Target, the PTS EIIA type-2 domain-containing protein of Listeria grayi: MENKKWLKAYFNQPLQTKKEMYEFIANYGENDQLSHENINRALRERELASNLQIAPHVVLPHFESLALTESSVLIIHLQEEISCWDQTAADIKLVIAILLKTNESLEIKKRNRVIYQKLSR

Starting binder, a nanobody of 122 residues: EVQLQASGGGFVQPGGSLRLSCAASGATGDIFLMGWFRQAPGKEREFVSAIKMGGGGRHYYADSVKGRFTISRDNSKNTVYLQMNSLRAEDTATYYCAWSRIPGRPTEMSYWGQGTQVTVSS

The two are predicted to dock like this:
Amino acid sequence: MENKKWLKAYFNQPLQTKKEMYEFIANYGENDQLSHENINRALRERELASNLQIAPHVVLPHFESLALTESSVLIIHLQEEISCWDQTAADIKLVIAILLKTNESLEIKKRNRVIYQKLSR
Amino acid sequence: EVQLQASGGGFVQPGGSLRLSCAASGATGDIFLMGWFRQAPGKEREFVSAIKMGGGGRHYYADSVKGRFTISRDNSKNTVYLQMNSLRAEDTATYYCAWSRIPGRPTEMSYWGQGTQVTVSS
């Protein structure tokens, strides 16, 4: 398995709320052209538009922007479950965050699909 | 395991310049942030500057050093540099290289190297 700098795994993370999780993701993705606040807002807006839960205890926040420096997948295993993510998603233990730079969409979508399949087992 | 090697400290006259280096070795793929803190005798350790090694490459500076200090990185060597210009007596301190695995505030680092002394005096 090659060293994949676009895939980062974080284990036993003490993030206890959705707000803390979105801060974590935004801190990862921000750069000089893409502010932490813009990422945080987009994550919240995406959540309002669609259900993020892809399996029991698993949510998949997704952020897409041409301004990202590079595409990344963050695999975030929580120390303790986030008890209430939203009205329909509870007891979240694993967060898979997709940060997608827009001009790489097709290749990255194929790569992310393979990763998602391996992690959902 | 990550190990840090810092260098470049020394004596310099007010108005002078120094360049600090910090090279990381070992499990460097875990590094998200690298940066510099300093501590003068009798004072609390304070944040100086940080740079993202992962993600976007953003730079961070304490207000007291903005415009005088420049942080940079060499990704191929997992090394950060702090170019310190227009040095003042109040910049005298032990400077510590630090790193964090976790995306978070640049003022909060998990791991610390050995300090290097910077003395600004006539």
């Amino acid at each position: 398995m090659e060293n994949k700098k676009w895939l980062k795994a974080y284990f036993n993370q003490p993030l206890q709320t959705k707000k803390e999780m979105y801060e974590f993701i935004a801190n990862y993705g921000e750069n000089d052209q893409l502010s932490h606040e813009n990422i945080n807002r987009a994550l919240r807006e995406r959540e309002l538009a669609s259900n993020l839960q892809i399996a029991p205890h698993v949510v998949l926040p997704h952020f897409e922007s041409l301004a990202l420096t590079e595409s990344s997948v963050l695999i975030i295993h929580l120390q303790e479950e986030i008890s209430c993510w939203d009205q329909t998603a509870a007891d979240i233990k694993l967060v898979i965050a997709i940060l997608l730079k827009t001009n790489e969409s097709l290749e990255i979508k194929k790569r992310n699909r393979v990763i998602y399949q391996k992690l959902s087992r | 395991e990550v190990q840090l090697q810092a260098s470049g400290g020394g004596f310099v006259q007010p108005g002078g310049s120094l360049r600090l280096s910090c090279a990381a070795s070992g499990a460097t793929g875990d590094i998200f942030l690298m940066g510099w803190f300093r501590q003068a005798p009798g004072k609390e350790r304070e944040f100086v500057s940080a740079i993202k090694m992962g993600g976007g490459g953003r730079h961070y500076y304490a207000d007291s050093v903005k415009g005088r200090f420049t942080i940079s990185r060499d990704n191929s060597k997992n090394t950060v540099y702090l170019q310190m210009n227009s040095l003042r007596a109040e910049d005298t301190a032990t400077y510590y290289c630090a790193w964090s695995r976790i995306p978070g505030r640049p003022t909060e680092m998990s791991y610390w190297g050995q300090g290097t002394q910077v003395t600004v005096s006539s």

Residues are numbered sequentially along each chain, not by an antibody scheme. The site on the target combines an aromatic patch (Y10 on a strand, F24 and Y28 on a helix) with polar N27 and the loop of E30, N31 and D32. At the start, binder F32, I102 and P103 lie against the patch, while binder K52, R58 and Y60 make polar contacts around target E30. Every structure and binding outcome here is computed, not measured.

## Variant 1: F32D

Is F32D, in the binder's CDR1, positive, negative or null for affinity?

Result: Strongly negative, by prediction. Binder F32 rests against target Y28, and with aspartate there the nanobody cannot be placed reliably. A short, charged side chain is probably a poor partner for that ring. The starting design stays.

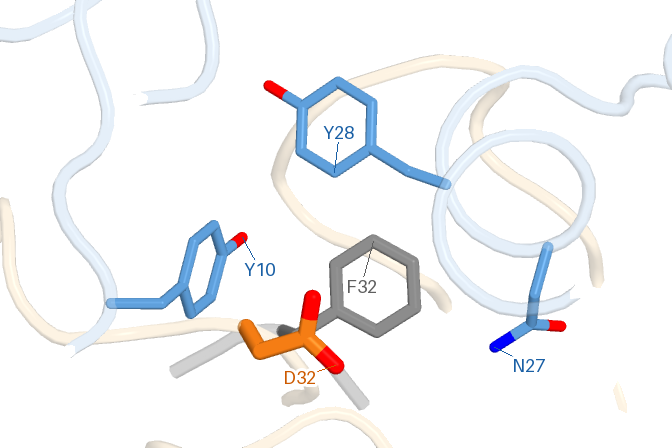
Binder swap F32D, with the old side chain gray, the new one orange, and target Y10, N27 and Y28 blue. Throughout, dashed lines are the polar contacts of just the one model drawn; a bond that most other predictions lack is treated as absent in the text.

## Variant 2: E108S

I'm deciding whether to order E108S, a CDR3 swap. Should it bind better or worse than the starting design?

Result: Better; predicted binding improves. Neither glutamate nor serine holds a steady contact with the target, so the contacts do not explain the gain. Removing a negative charge may suit a site with an acidic loop. E108S is carried forward.

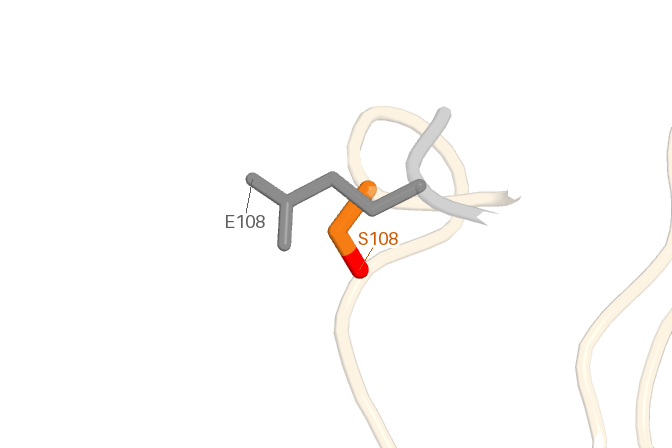
Binder swap E108S, with no target residue near enough to draw.

## Variant 3: I102V and R105L

Do I102V and R105L, together in CDR3, weaken or strengthen the binder's grip?

Result: They weaken the predicted grip. Binder I102 touches target Y10 and F24, whereas the shorter valine reaches only Y10. Leucine gives up binder R105's hydrogen bond to target N27 and salt bridge to target E30. The nanobody also shifts: among other changes, its K52 replaces its R58 in a salt bridge to target E30. Neither swap can be blamed alone, and both are dropped.

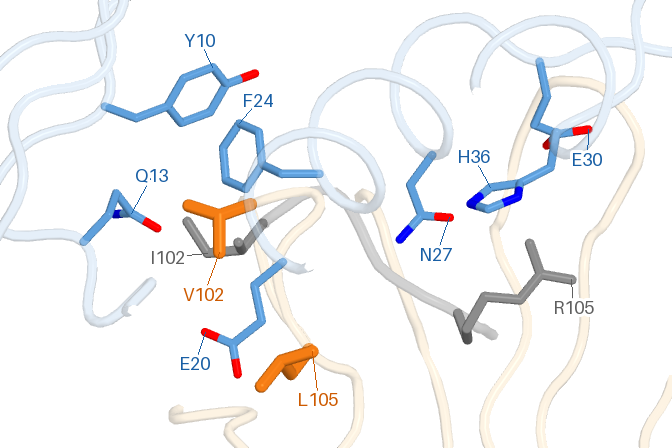
Binder swaps I102V and R105L, with target Y10, F24, N27, E30 and H36 among the residues drawn.

## Variant 4: F32Y

Does F32Y in the binder's CDR1 improve complementarity with the target?

Result: No, modelled binding worsens. Tyrosine still lies against target Y28 and adds a hydrogen bond to the backbone of target N27, but binder P103 loses its contact with that asparagine. Accommodating the hydroxyl may cost more than the new bond returns. The binder keeps F32.

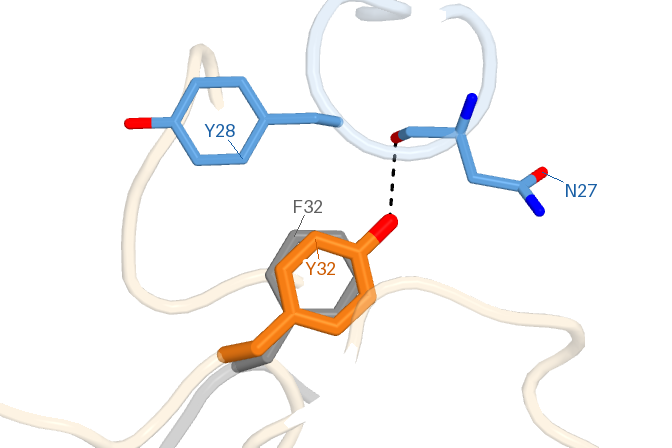
Binder swap F32Y beside target N27 and Y28.

## Variant 5: P103W

How does P103W, in CDR3, rate for affinity: positive, negative or null?

Result: Negative, with a large predicted loss. Binder P103 nestles among target Y10, F24, N27 and Y28, while the tryptophan variant finds no convincing bound arrangement. The bulky ring probably does not fit, and the loop may also miss proline's rigidity. The swap is discarded.

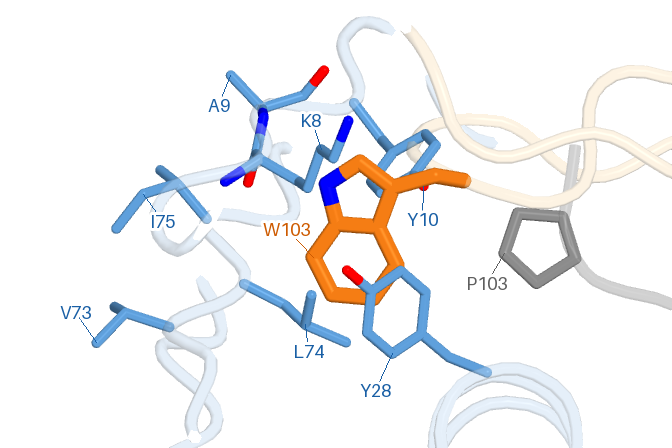
Binder swap P103W laid onto the earlier design's pose, with target residues including K8, Y10, Y28 and L74.

## Variant 6: R101M and G104I

If I order R101M with G104I, both in CDR3, should I expect better or worse binding than from the best design so far?

Result: Better; computed binding improves. Before and after, binder position 101 only grazes target Y10, and position 104 only grazes target N27. Elsewhere, binder D30 gains a salt bridge to target K8, while binder I102 loses contact with target F24. The benefit seems indirect, and this comparison cannot divide it between the swaps. Both are carried forward with E108S.

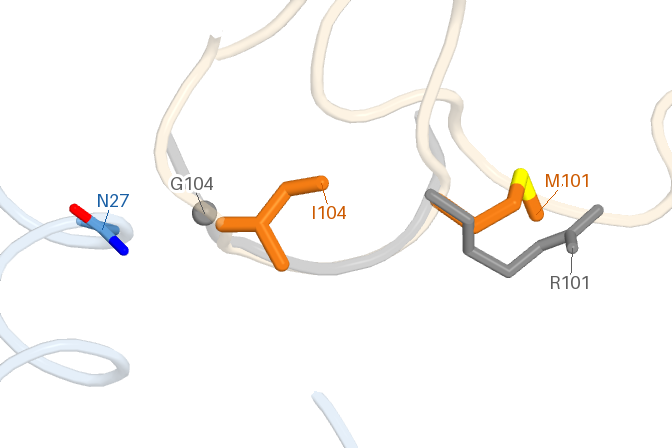
Binder swaps R101M and G104I, with target N27.

## Variant 7: D30N

Could you advise me whether D30N, in CDR1, weakens or strengthens the binder's grip?

Result: It greatly weakens the predicted grip. Binder D30 pairs with target K8, and with asparagine the nanobody's placement becomes uncertain. Asparagine is about the same size but neutral, which suggests that the charge matters. The aspartate stays.

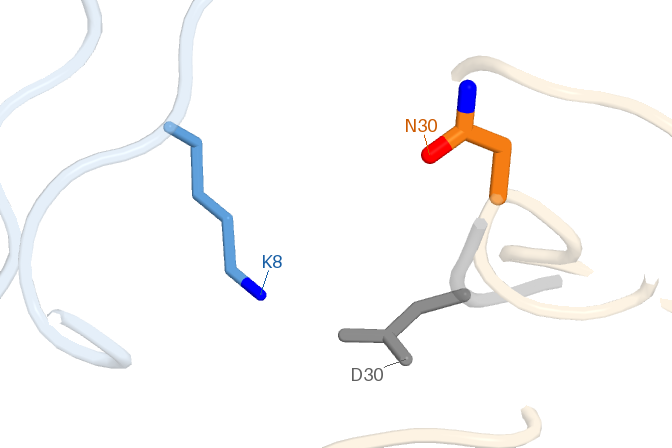
Binder swap D30N laid onto the earlier design's pose, beside target K8.

## Variant 8: R105S

Does R105S, in CDR3, improve the fit at the interface?

Result: No, predicted binding is essentially unchanged. In the best design so far, binder R105 merely brushes target E23 and N27, and serine still brushes N27. Binder R58 gains a salt bridge to target D32. The arginine at 105 apparently contributes little in this setting, but the swap is not adopted.

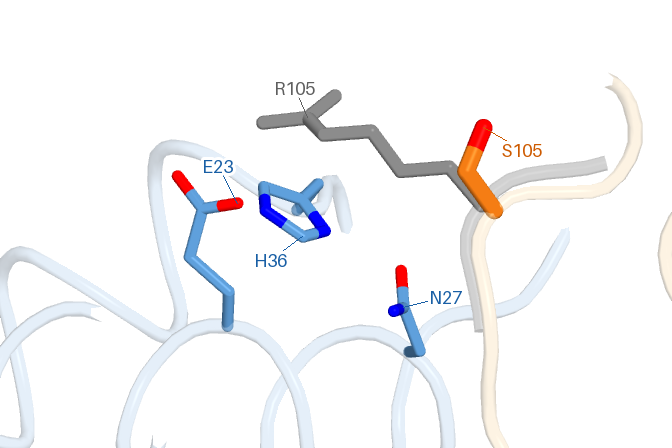
Binder swap R105S with target E23, N27 and H36.

## Variant 9: F32N and R58Q

Taken together, are the binder swaps F32N in CDR1 and R58Q in CDR2 positive, negative or null for affinity?

Result: Strongly negative, as computed. The swaps remove the binder ring that meets target Y28 and the arginine that lies along target E30 and N31, pairing its charge with the glutamate. No dependable complex emerges. Either loss could be responsible, and neither swap is kept.

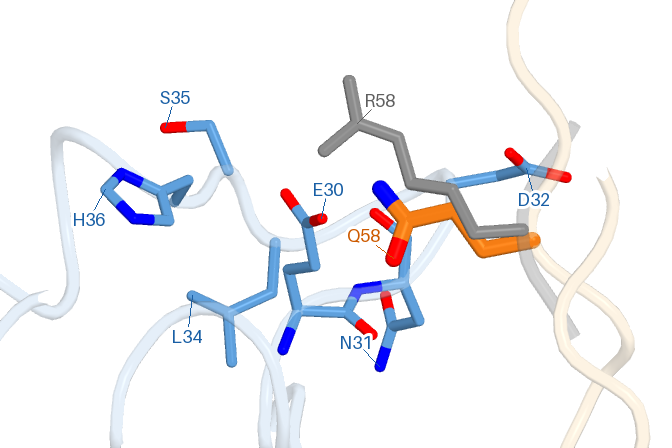
Binder swap R58Q laid onto the earlier design's pose, with target residues including E30, N31, D32 and H36.

## Variant 10: F32M

I'm considering the binder's F32M variant. Should it bind better or worse than the best design so far?

Result: Far worse; predicted binding drops sharply. With methionine replacing the CDR1 ring that meets target Y28, the nanobody has no well-defined position. Methionine is hydrophobic but flexible, so this contact seems to need a flat aromatic face as well. Phenylalanine is retained.

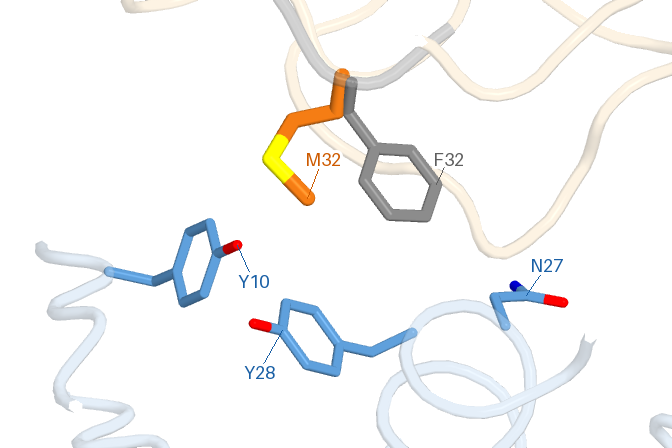
Binder swap F32M laid onto the earlier design's pose, with target Y10, N27 and Y28.

## Variant 11: D30Q

Would D30Q, in CDR1, loosen or tighten the binder's hold?

Result: It is predicted to loosen it. Glutamine loses the salt bridge to target K8 and makes no lasting contact of its own, although binder R58 gains a salt bridge to target D32. As with D30N, lost charge is the likely cause; the contacts do not settle why glutamine is less damaging. The swap is dropped.

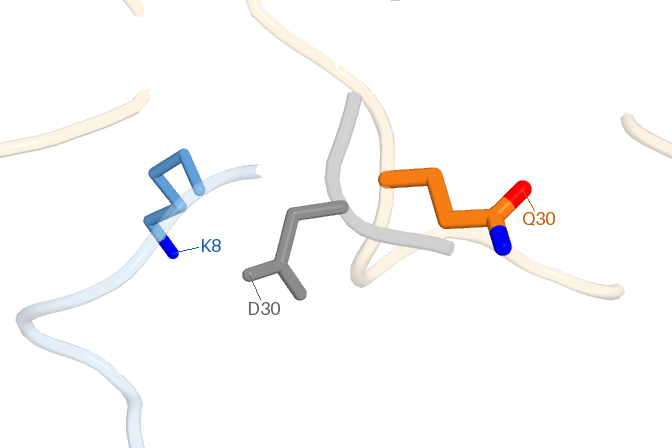
Binder swap D30Q beside target K8.

## Variant 12: G55Y

Does G55Y, in CDR2, make the binder more complementary to the target?

Result: No, modelled binding is much worse. Binder G55 sits at the fringe of target loop residues T69 and E70, and the tyrosine variant cannot be positioned with confidence. There may be no room for a ring, or CDR2 may need glycine's backbone freedom. Glycine stays.

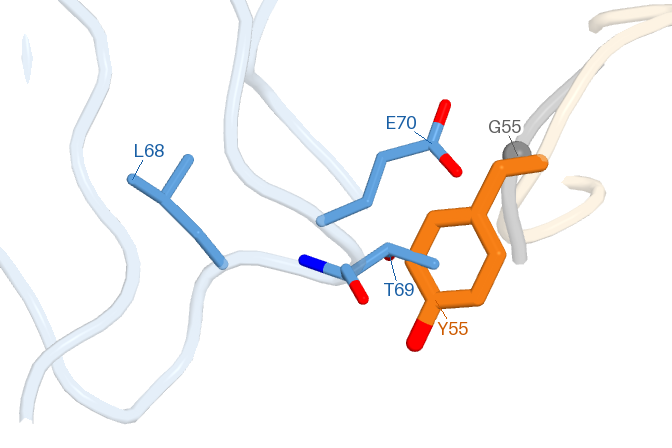
Binder swap G55Y laid onto the earlier design's pose, with target L68, T69 and E70.

## Variant 13: P103Y

Would you rate P103Y, in CDR3, as positive, negative or null for affinity?

Result: Negative, and the predicted loss is large. Binder P103's fit against target Y10, F24, N27 and Y28 gives way to an uncertain complex. As with tryptophan, a large aromatic residue seems unable to stand in for compact, rigid proline. The swap is not kept.

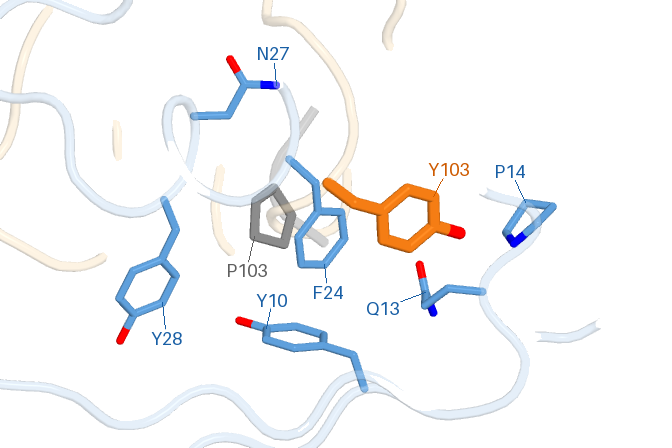
Binder swap P103Y laid onto the earlier design's pose, with target residues including Y10, F24, N27 and Y28.

## Variant 14: I104G

Suppose I order I104G, which restores the original CDR3 glycine. Should it bind better or worse than the best design so far?

Result: Better; binding is expected to improve. Either residue only skims target N27, but with glycine, binder I102 again meets target F24. Binder K52 also gains a hydrogen bond to the backbone of target N27, and binder R58 a salt bridge to target D32. Glycine may let the loops settle more closely, and it is carried forward. This design differs from variant 2 only by R101M and ranks above it, which isolates R101M as helpful.

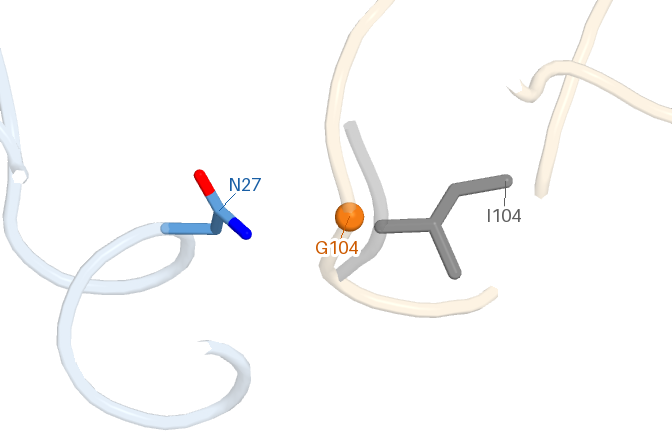
Binder swap I104G beside target N27.

## Variant 15: G29S

Could you tell me whether G29S, in the binder's CDR1, weakens or strengthens its grip?

Result: It severely weakens the computed grip. Binder G29 has no steady partner on the target, yet serine leaves the complex poorly defined. The contacts do not explain this. Glycine may permit a loop shape that positions binder D30 and F32. The swap is discarded.

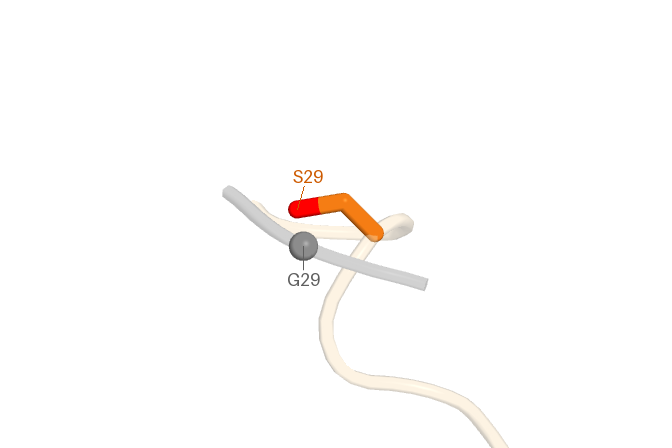
Binder swap G29S laid onto the earlier design's pose, with no target residue near enough to draw.

## Which design comes out best?

Variant 14, carrying R101M and E108S, is predicted to bind far better than the start, and its interface is modelled with confidence.

Its sequence: EVQLQASGGGFVQPGGSLRLSCAASGATGDIFLMGWFRQAPGKEREFVSAIKMGGGGRHYYADSVKGRFTISRDNSKNTVYLQMNSLRAEDTATYYCAWSMIPGRPTSMSYWGQGTQVTVSS

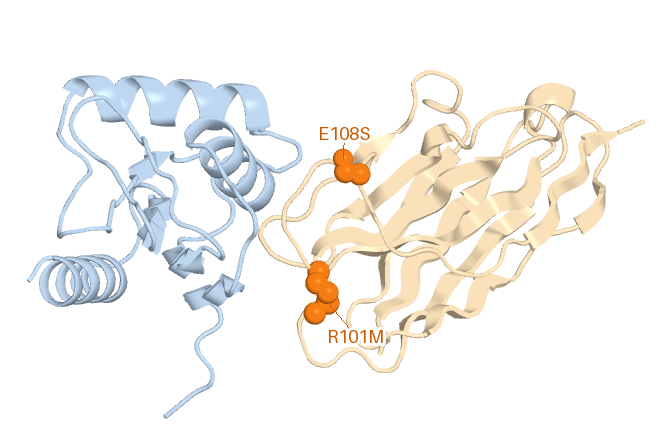
The whole final complex, with the target pale blue, the binder pale orange, and the side chains from R101M and E108S as orange spheres.

## What does this target want from a binder?

At the aromatic patch, the predictions favor closely fitted nonpolar side chains: binder F32 against target Y28, binder I102 against target Y10 and F24, and binder P103 against all three rings.

Around the patch, they favor matched charges and hydrogen bonds. Binder D30 pairs with target K8, and binder R58 with target E30 and D32. Binder K52 bonds to the backbone of target N27, Y28 and E30, while binder H59 and Y60 bond to target D32 and E30, respectively; these three binder positions are never varied. Binder R105 reaches target N27, E30 and H36, although serine does about as well when binder position 104 is isoleucine. Binder I102 and R58 change only in paired swaps, so their individual importance is less certain.

Away from the main contacts, the predictions favor binder M101 and S108, with glycine kept at 29, 55 and 104. They argue against a neutral amide at binder position 30, against aspartate, methionine or even tyrosine at 32, and against a bulky aromatic ring at 55 or 103.